The target is a BolA family transcriptional regulator from Halomicrobium. The site in question is its first helix and the loop that follows, a surface rich in acidic side chains, bound here by an antibody Fv. All structures and outcomes are expectations from computer modelling, and real binding may differ.

Target sequence: MDTDEIERLIEAGIDGADATVTISHGTAEDDHYAARVVAPAFEGESLVDRHQRVYDALDGHMTTDIHAIEIETYTPGEAD

Starting Fv: VH: EVQLQESGTELVKPGASVKISCKASGYNFNYYKMHWVKQRPEQGLEWIGYIYPGSGKIKYNEKFKVKATLTADQSSSTAYMQLNSLTSEDSAVYFCKRGVSKGNPNDYWGQGTTLTVSS VL: DIELTQSPSSLSASLGGKVTITCKASQDVYDILGWYQHKPGKGPRLLIHYSDSLLPGIPSRFRGSGSGRDYSFSISNLEGGDIATYYCLQLFGPYTFGGGTKLEIK

Backbone model:
Amino acid sequence: MDTDEIERLIEAGIDGADATVTISHGTAEDDHYAARVVAPAFEGESLVDRHQRVYDALDGHMTTDIHAIEIETYTPGEAD
Amino acid sequence: EVQLQESGTELVKPGASVKISCKASGYNFNYYKMHWVKQRPEQGLEWIGYIYPGSGKIKYNEKFKVKATLTADQSSSTAYMQLNSLTSEDSAVYFCKRGVSKGNPNDYWGQGTTLTVSS
Amino acid sequence: DIELTQSPSSLSASLGGKVTITCKASQDVYDILGWYQHKPGKGPRLLIHYSDSLLPGIPSRFRGSGSGRDYSFSISNLEGGDIATYYCLQLFGPYTFGGGTKLEIK
């Protein structure tokens, strides 16, 4: 799965999200990714809840197309 | 309550430009994408593009990349769409809308701006 | 761009009947596909999102299904108020709409 498709899944699943996804380690064939997600939906949420939103947006792909994804989440205010 | 209020109906001549506004209230304007949609009775609905006011990120439908220019003013919570070199094909109703997502499917649309291009 | 091929372009059906509309995407849209109702003089109304999920207040006689590239929408027990044009919309990529299906009830 390419990084652009993963970005689109995150942005479709989380209101107002702006996602940047890169290859984390090795090659694209390793399916290891890093995601930086900025969303107002994270306001007032714990890191666990924010990460759960990202995993929920990727539901159905975490076992088939994505082996590992490192997640950073920010509100728009935190991203400045 | 979320509201999107568009500018009023426009009657313009071919070759002119027009700038349509969409004033947002009831939420933080800077944190959500604002989409624009063209509606014609015989040709249906077409997505024009979006602007993310907080970052300034813009995406266009390739069909409208030259025709439309999207901007936003954070201080007034207002999104703008400028349409250039108007022809009769640009006569339509134009909507602004806030995006939907899986977790928040609420469907917020402006009231629509009717643009008529005639000589 | 992700193309949506919507079929048929028009339908005629009887009150109390059932109609089915299909939408085929040029690529996988991961169930991120909705169905809109559009009546003249009114703004579009979202009926179904994420392939099969009804929005609040939408009657269950409206149904969606499908996955991958192939999606379906049906209206059962047709009423006069269902006269409209219906569109599929994919939200995975830059938004695109199907060509629409004009429903008439005779």

Residues are numbered sequentially along each chain. Binder residues are labelled heavy or light, and unlabelled residues belong to the target. At the start, the light chain lies against the first helix, the heavy CDR-H3 loop meets the stretch from Ala12 to Asp15, and heavy Lys33 and Lys57 pair with the target's carboxylates. Each variant is built on the current lead, initially this design, and compared with it.

Heavy S101N with light Y30N leaves the predicted hold on the target looser. In the lead, heavy Ser101 hydrogen-bonds to the backbone of Asp15, and light Tyr30 lies against Met1, Leu9 and His61. Asparagine is bulkier than the serine and lacks the tyrosine's broad ring. The variant cannot be placed reliably on the target, so its contacts are unknown, and it is dropped.

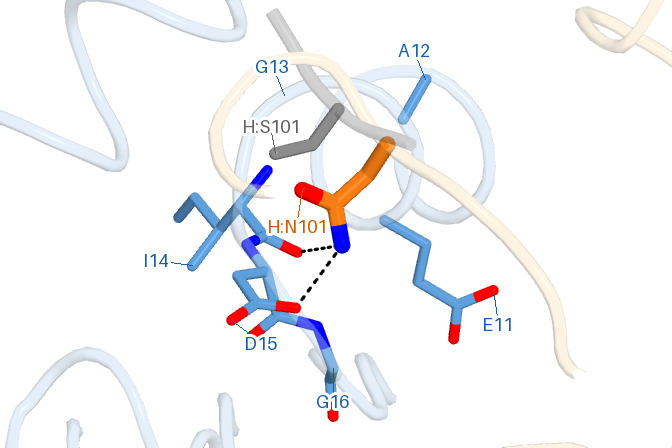
Heavy S101N near Ala12, Gly13 and Asp15, with the old side chain in gray, the new one in orange and target residues in blue. Here and below, any dashes link polar atoms that lie close in one sampled model; a bond that most other predictions lack is treated as absent in the text.

For light Y30L/G93V, predicted affinity declines from that of the current lead. Leucine keeps position 30 hydrophobic but gives up the ring, while valine adds a branched side chain where light Gly93 only grazed Arg8. Either could disturb the fit against the helix, but no dependable bound structure emerges to tell them apart.

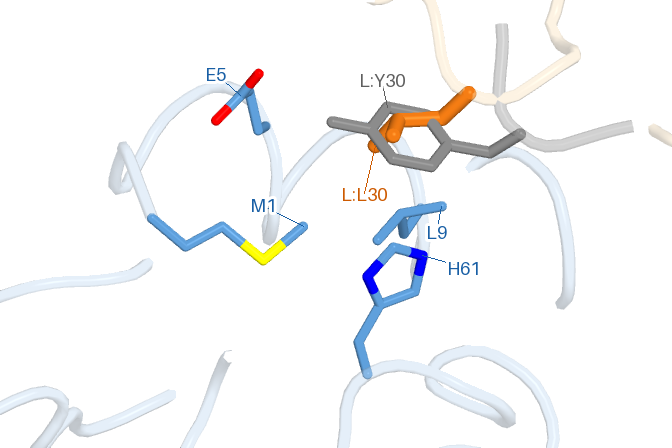
Light Y30L near Met1, Glu5, Leu9 and His61.

Introduce heavy Y32F/S101R and the result is a large decline in predicted binding. Both original residues touch Asp15. Phenylalanine removes a hydroxyl, and arginine puts a long, charged side chain in place of a very short one. A positive charge might seem suited to an aspartate, but it needs room, and crowding is one possible explanation. The binding geometry is again unresolved.

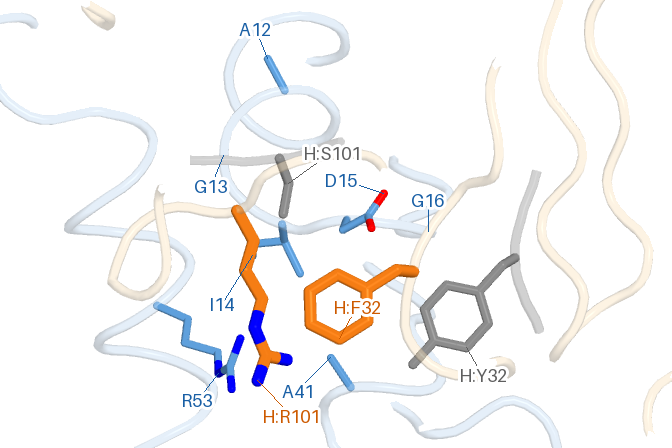
Heavy Y32F/S101R near Ile14, Asp15, Gly16 and Arg53.

The variant carrying heavy S101I and light F92L is predicted to engage the target less strongly than the current lead. Isoleucine has no hydroxyl to offer the Asp15 backbone, and leucine replaces a flat ring that rests on Glu5, Arg8 and Leu9. Its placement is uncertain too. Each larger residue tried at heavy 101 accompanies a decline, which suggests limited space, although a second mutation is always present.

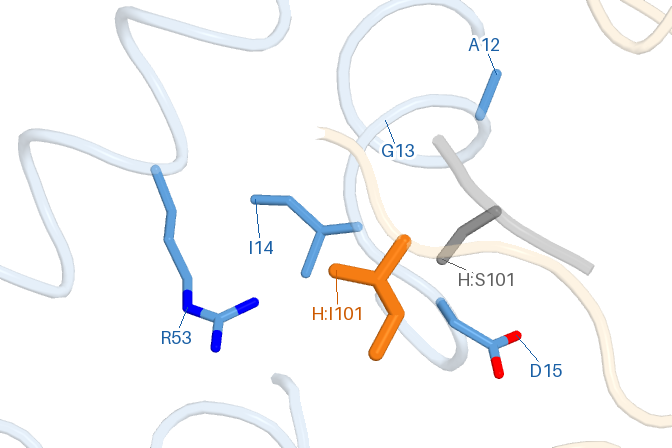
Heavy S101I near Gly13, Ile14 and Asp15.

According to the model, heavy Y31M with light F92L probably impairs recognition severely. Heavy Tyr31 lies against Pro40 and Pro76, and aromatic rings stack well on proline. Flexible methionine may be a poor substitute, and the ring at light 92 is removed at the same time. With no trustworthy structure, the loss cannot be apportioned, and the starting design remains the lead.

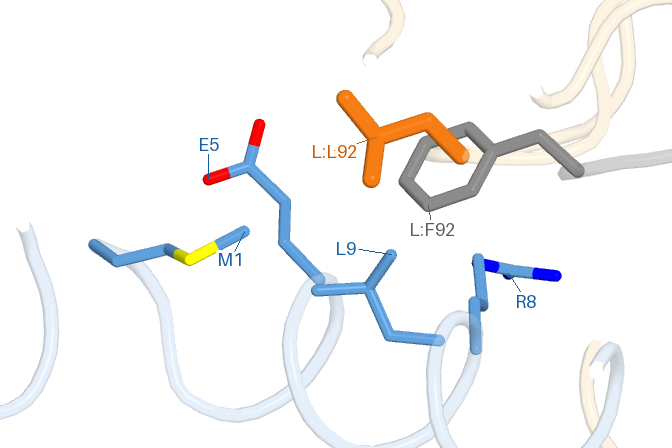
Light F92L near Glu5, Arg8 and Leu9.

Heavy G54W leaves the predicted hold on the target tighter. Glycine at this CDR-H2 position makes no steady contact, whereas tryptophan reaches Val38 and Pro76. Covering these nonpolar residues with a large ring probably accounts for the gain. Elsewhere, heavy Lys102 acquires a hydrogen bond to the Asp56 backbone, heavy Tyr52 shifts its packing from Asp18 to Gly16, and heavy Tyr32 loses touch with Asp15. This variant becomes the lead.

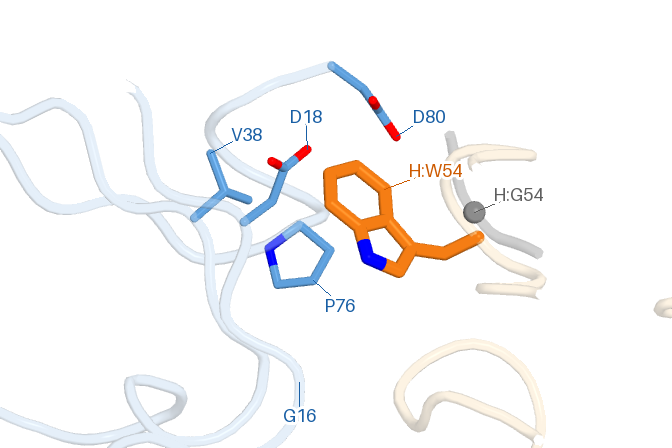
Heavy G54W near Gly16, Asp18, Val38 and Pro76.

For heavy Y52L with light D52S, predicted affinity improves on the current lead. Heavy Leu52 still rests on Gly16 but cannot make the tyrosine's hydrogen bond to its backbone. Heavy Trp54 takes over that bond and also settles against Asp18, while heavy Tyr32 returns to Asp15. The smaller leucine may give the tryptophan room. Light 52 makes no steady contact in either form, though removing a negative charge could help against an acidic target. The contributions are not separated, and both mutations are carried forward.

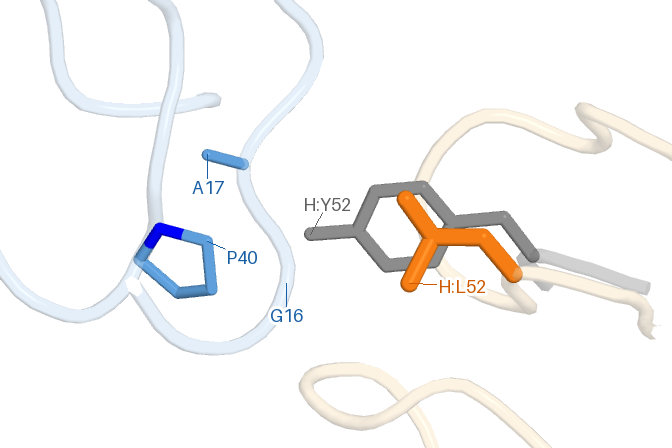
Heavy Y52L near Gly16, Ala17 and Pro40.

Introduce heavy W54H and predicted binding declines. Histidine preserves the hydrogen bond to Gly16 and still touches Val38 and Pro76, but it no longer covers Asp18 or Pro40. New contacts to Asp18 from heavy Leu52 and Ser55 do not make up the difference. The breadth of the indole ring appears to matter beyond its ability to donate a hydrogen bond, and tryptophan stays.

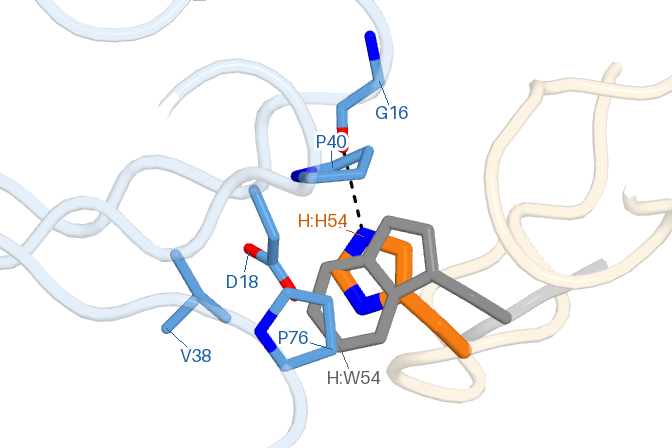
Heavy W54H near Gly16, Asp18, Val38, Pro40 and Pro76.

The heavy Y50N/G103Y variant is expected to engage the target more strongly than the current lead. Heavy Gly103 merely brushes Gly13, but tyrosine extends from CDR-H3 to lie against Asp56 on another helix. At heavy 50, asparagine gives up only a marginal contact with Glu11. The added surface at 103 is the more visible explanation, although neither mutation is tested alone. Both enter the lead.

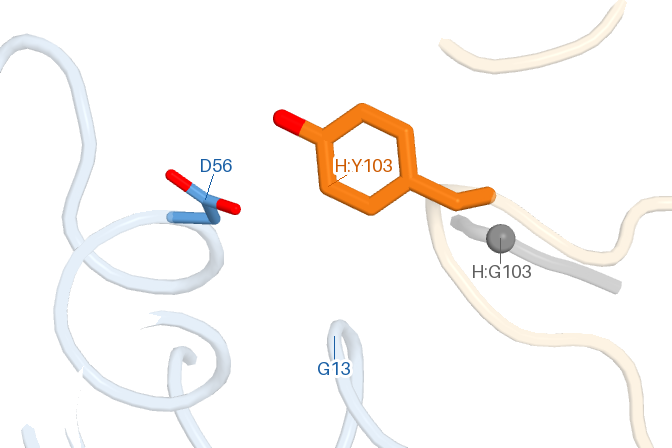
Heavy G103Y near Gly13 and Asp56.

In the model, heavy K102P probably impairs recognition. Heavy Lys102 forms a backbone-to-backbone hydrogen bond with Ala12 and also bonds to the backbone of Asp56. Proline has neither an amide hydrogen nor a side-chain amine, and only the contact with Gly13 survives. Its rigidity may also reshape the loop, since heavy Ser101 loses its packing on Ile14 and Asp15, and heavy Tyr103 moves from Asp56 to Arg53. Lysine is retained.

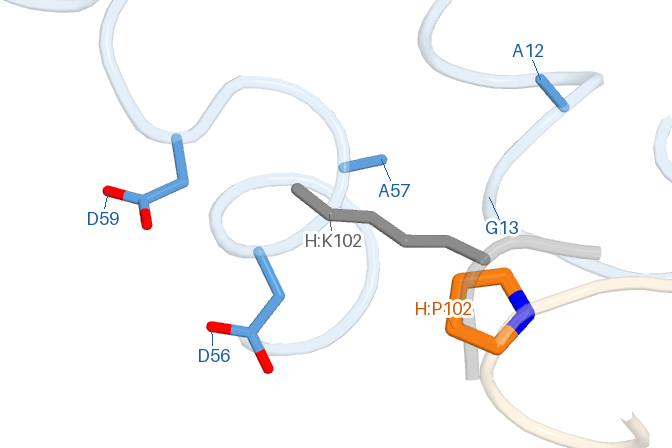
Heavy K102P near Ala12, Gly13 and Asp56.

Heavy K33R leaves the predicted hold about as it was. Arginine keeps the salt bridge to Glu11 and adds a hydrogen bond to the Ala17 backbone, while heavy Lys57 gains packing on Asp18. Either basic residue seems to serve here, and the extra contacts bring no clear benefit. The lead keeps its lysine.

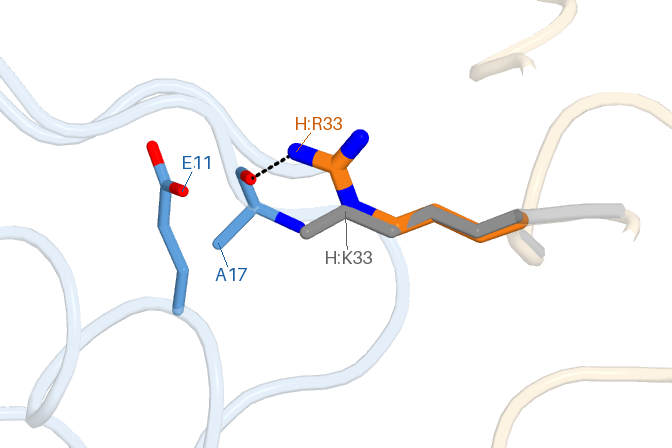
Heavy K33R near Glu11 and Ala17.

For heavy N104I, predicted affinity declines from that of the current lead. Asparagine both touches and hydrogen-bonds to Asp15, whereas isoleucine only skims Arg53. Heavy Ser101 also loses its packing and trades its bond to the Asp15 side chain for one to the backbone. Despite other new backbone bonds nearby, the carboxylate loses polar partners, which probably explains the decline. The mutation is discarded.

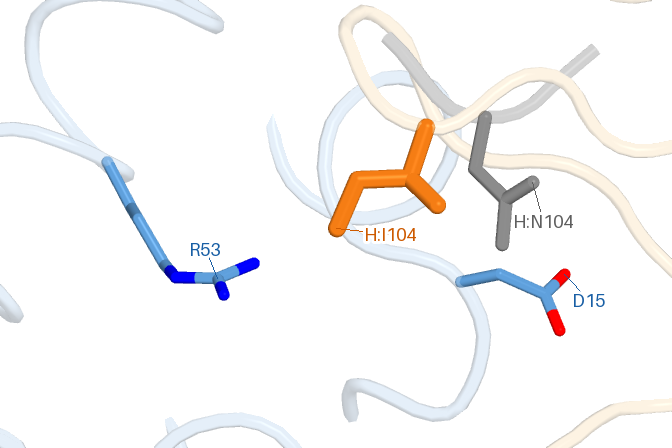
Heavy N104I near Asp15 and Arg53.

Introduce heavy S55N and there is no appreciable shift in predicted binding. Serine makes no steady contact, while the longer asparagine reaches Asp18 with a hydrogen bond. Such a bond may do little more than replace one to water, and the lead is unchanged.

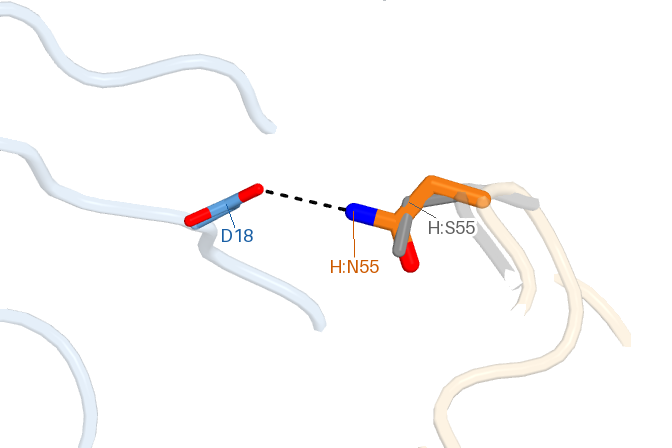
Heavy S55N near Asp18.

The light I32V variant is predicted to engage the target about as strongly as the current lead. Isoleucine rests on Ala12, while valine, one carbon smaller, makes only glancing contact with Leu9 and Ala12. This patch of the helix appears to tolerate a slightly looser fit, but the mutation offers no advantage and is not kept.

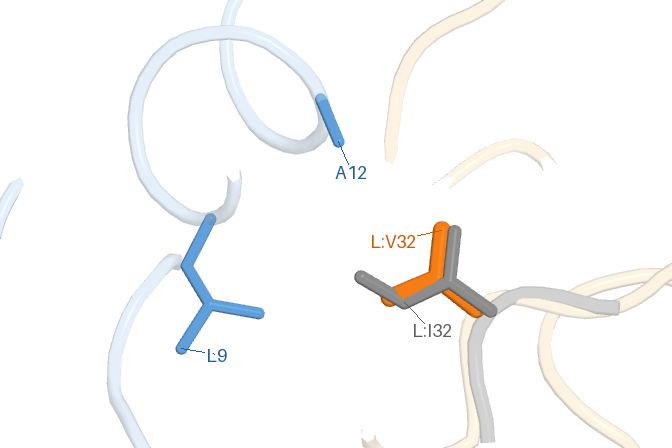
Light I32V near Leu9 and Ala12.

By the same modelling, heavy K33R with light I32V probably leaves recognition intact. Arginine again reaches Glu11 and Ala17, and valine again draws back from Ala12. Each behaves as it does alone, with no sign of cooperation, so the lead stands.

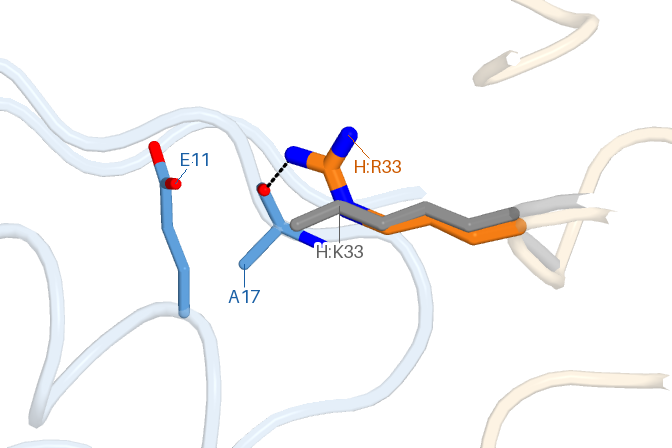
Heavy K33R near Glu11 and Ala17.

Light Y95W leaves the predicted hold essentially as it was. Neither ring makes steady contact with the target from this CDR-L3 position. A larger aromatic residue presumably helps only when target surface lies within its reach, and the tyrosine stays.

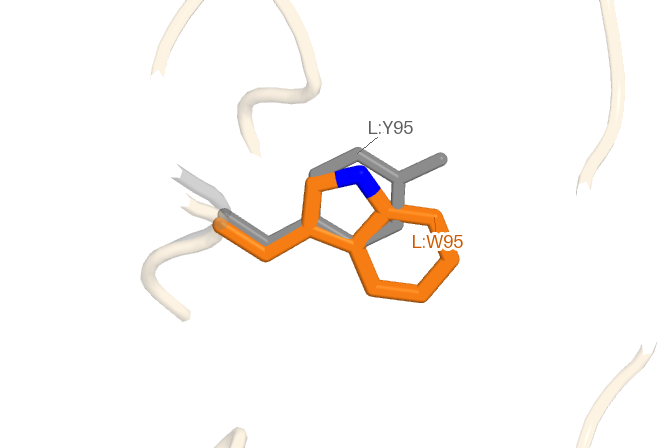
Light Y95W, with no target residue close enough to be drawn.

For heavy K33R with light L91E, predicted affinity shows no clear departure from the current lead. Arginine repeats its contacts with Glu11 and Ala17. Light Leu91 only grazes Ala12, and glutamate makes no steady contact, which may be why its charge is tolerated. Neither mutation is adopted.

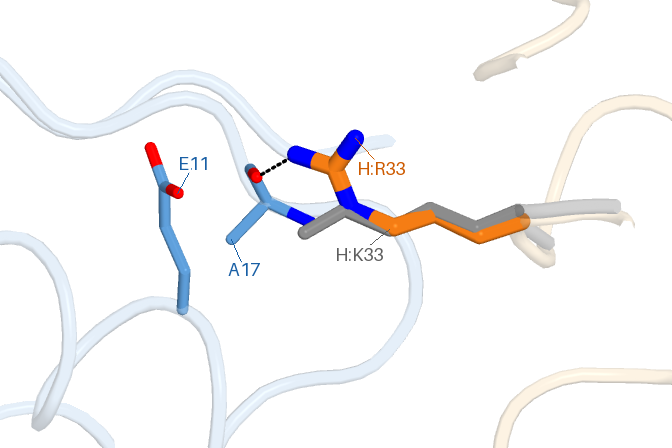
Heavy K33R beside Glu11 and Ala17.

The best design overall carries heavy Y50N/Y52L/G54W/G103Y and light D52S. It is predicted to bind far better than the starting Fv, and its interface is modelled with confidence.

Final Fv: VH: EVQLQESGTELVKPGASVKISCKASGYNFNYYKMHWVKQRPEQGLEWIGNILPWSGKIKYNEKFKVKATLTADQSSSTAYMQLNSLTSEDSAVYFCKRGVSKYNPNDYWGQGTTLTVSS VL: DIELTQSPSSLSASLGGKVTITCKASQDVYDILGWYQHKPGKGPRLLIHYSSSLLPGIPSRFRGSGSGRDYSFSISNLEGGDIATYYCLQLFGPYTFGGGTKLEIK

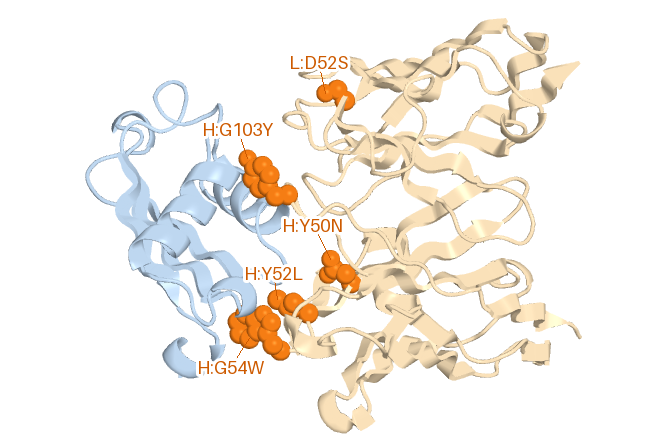
The whole final complex, with the target in pale blue, the binder in pale orange and the side chains that differ from the start as orange spheres.

The predictions favor large aromatic residues where a glycine faces uncovered target surface. The clearest case is tryptophan at heavy 54, which spans Asp18, Val38, Pro40 and Pro76 and bonds to the Gly16 backbone. Tyrosine at heavy 103 and leucine at heavy 52 also belong to the favored design, though each arrives with another mutation. The acidic residues are best met by complementary partners: lysine or arginine at heavy 33 and lysine at heavy 59 for Glu11, lysine at heavy 57 for Asp18, and small hydrogen-bond donors at heavy 101 and 104 for Asp15. Heavy Lys102 ties CDR-H3 to the target backbone.

The changes to avoid are proline at heavy 102, a hydrophobic residue at heavy 104 and a smaller ring at heavy 54. Evidence from paired mutations, which is less certain, also argues for keeping heavy 101 small and preserving the rings of light Tyr30 and Phe92 on the first helix and heavy Tyr31 on Pro40. Extra hydrogen bonds from heavy 33 or 55, and added bulk out of the target's reach, bring no predicted gain.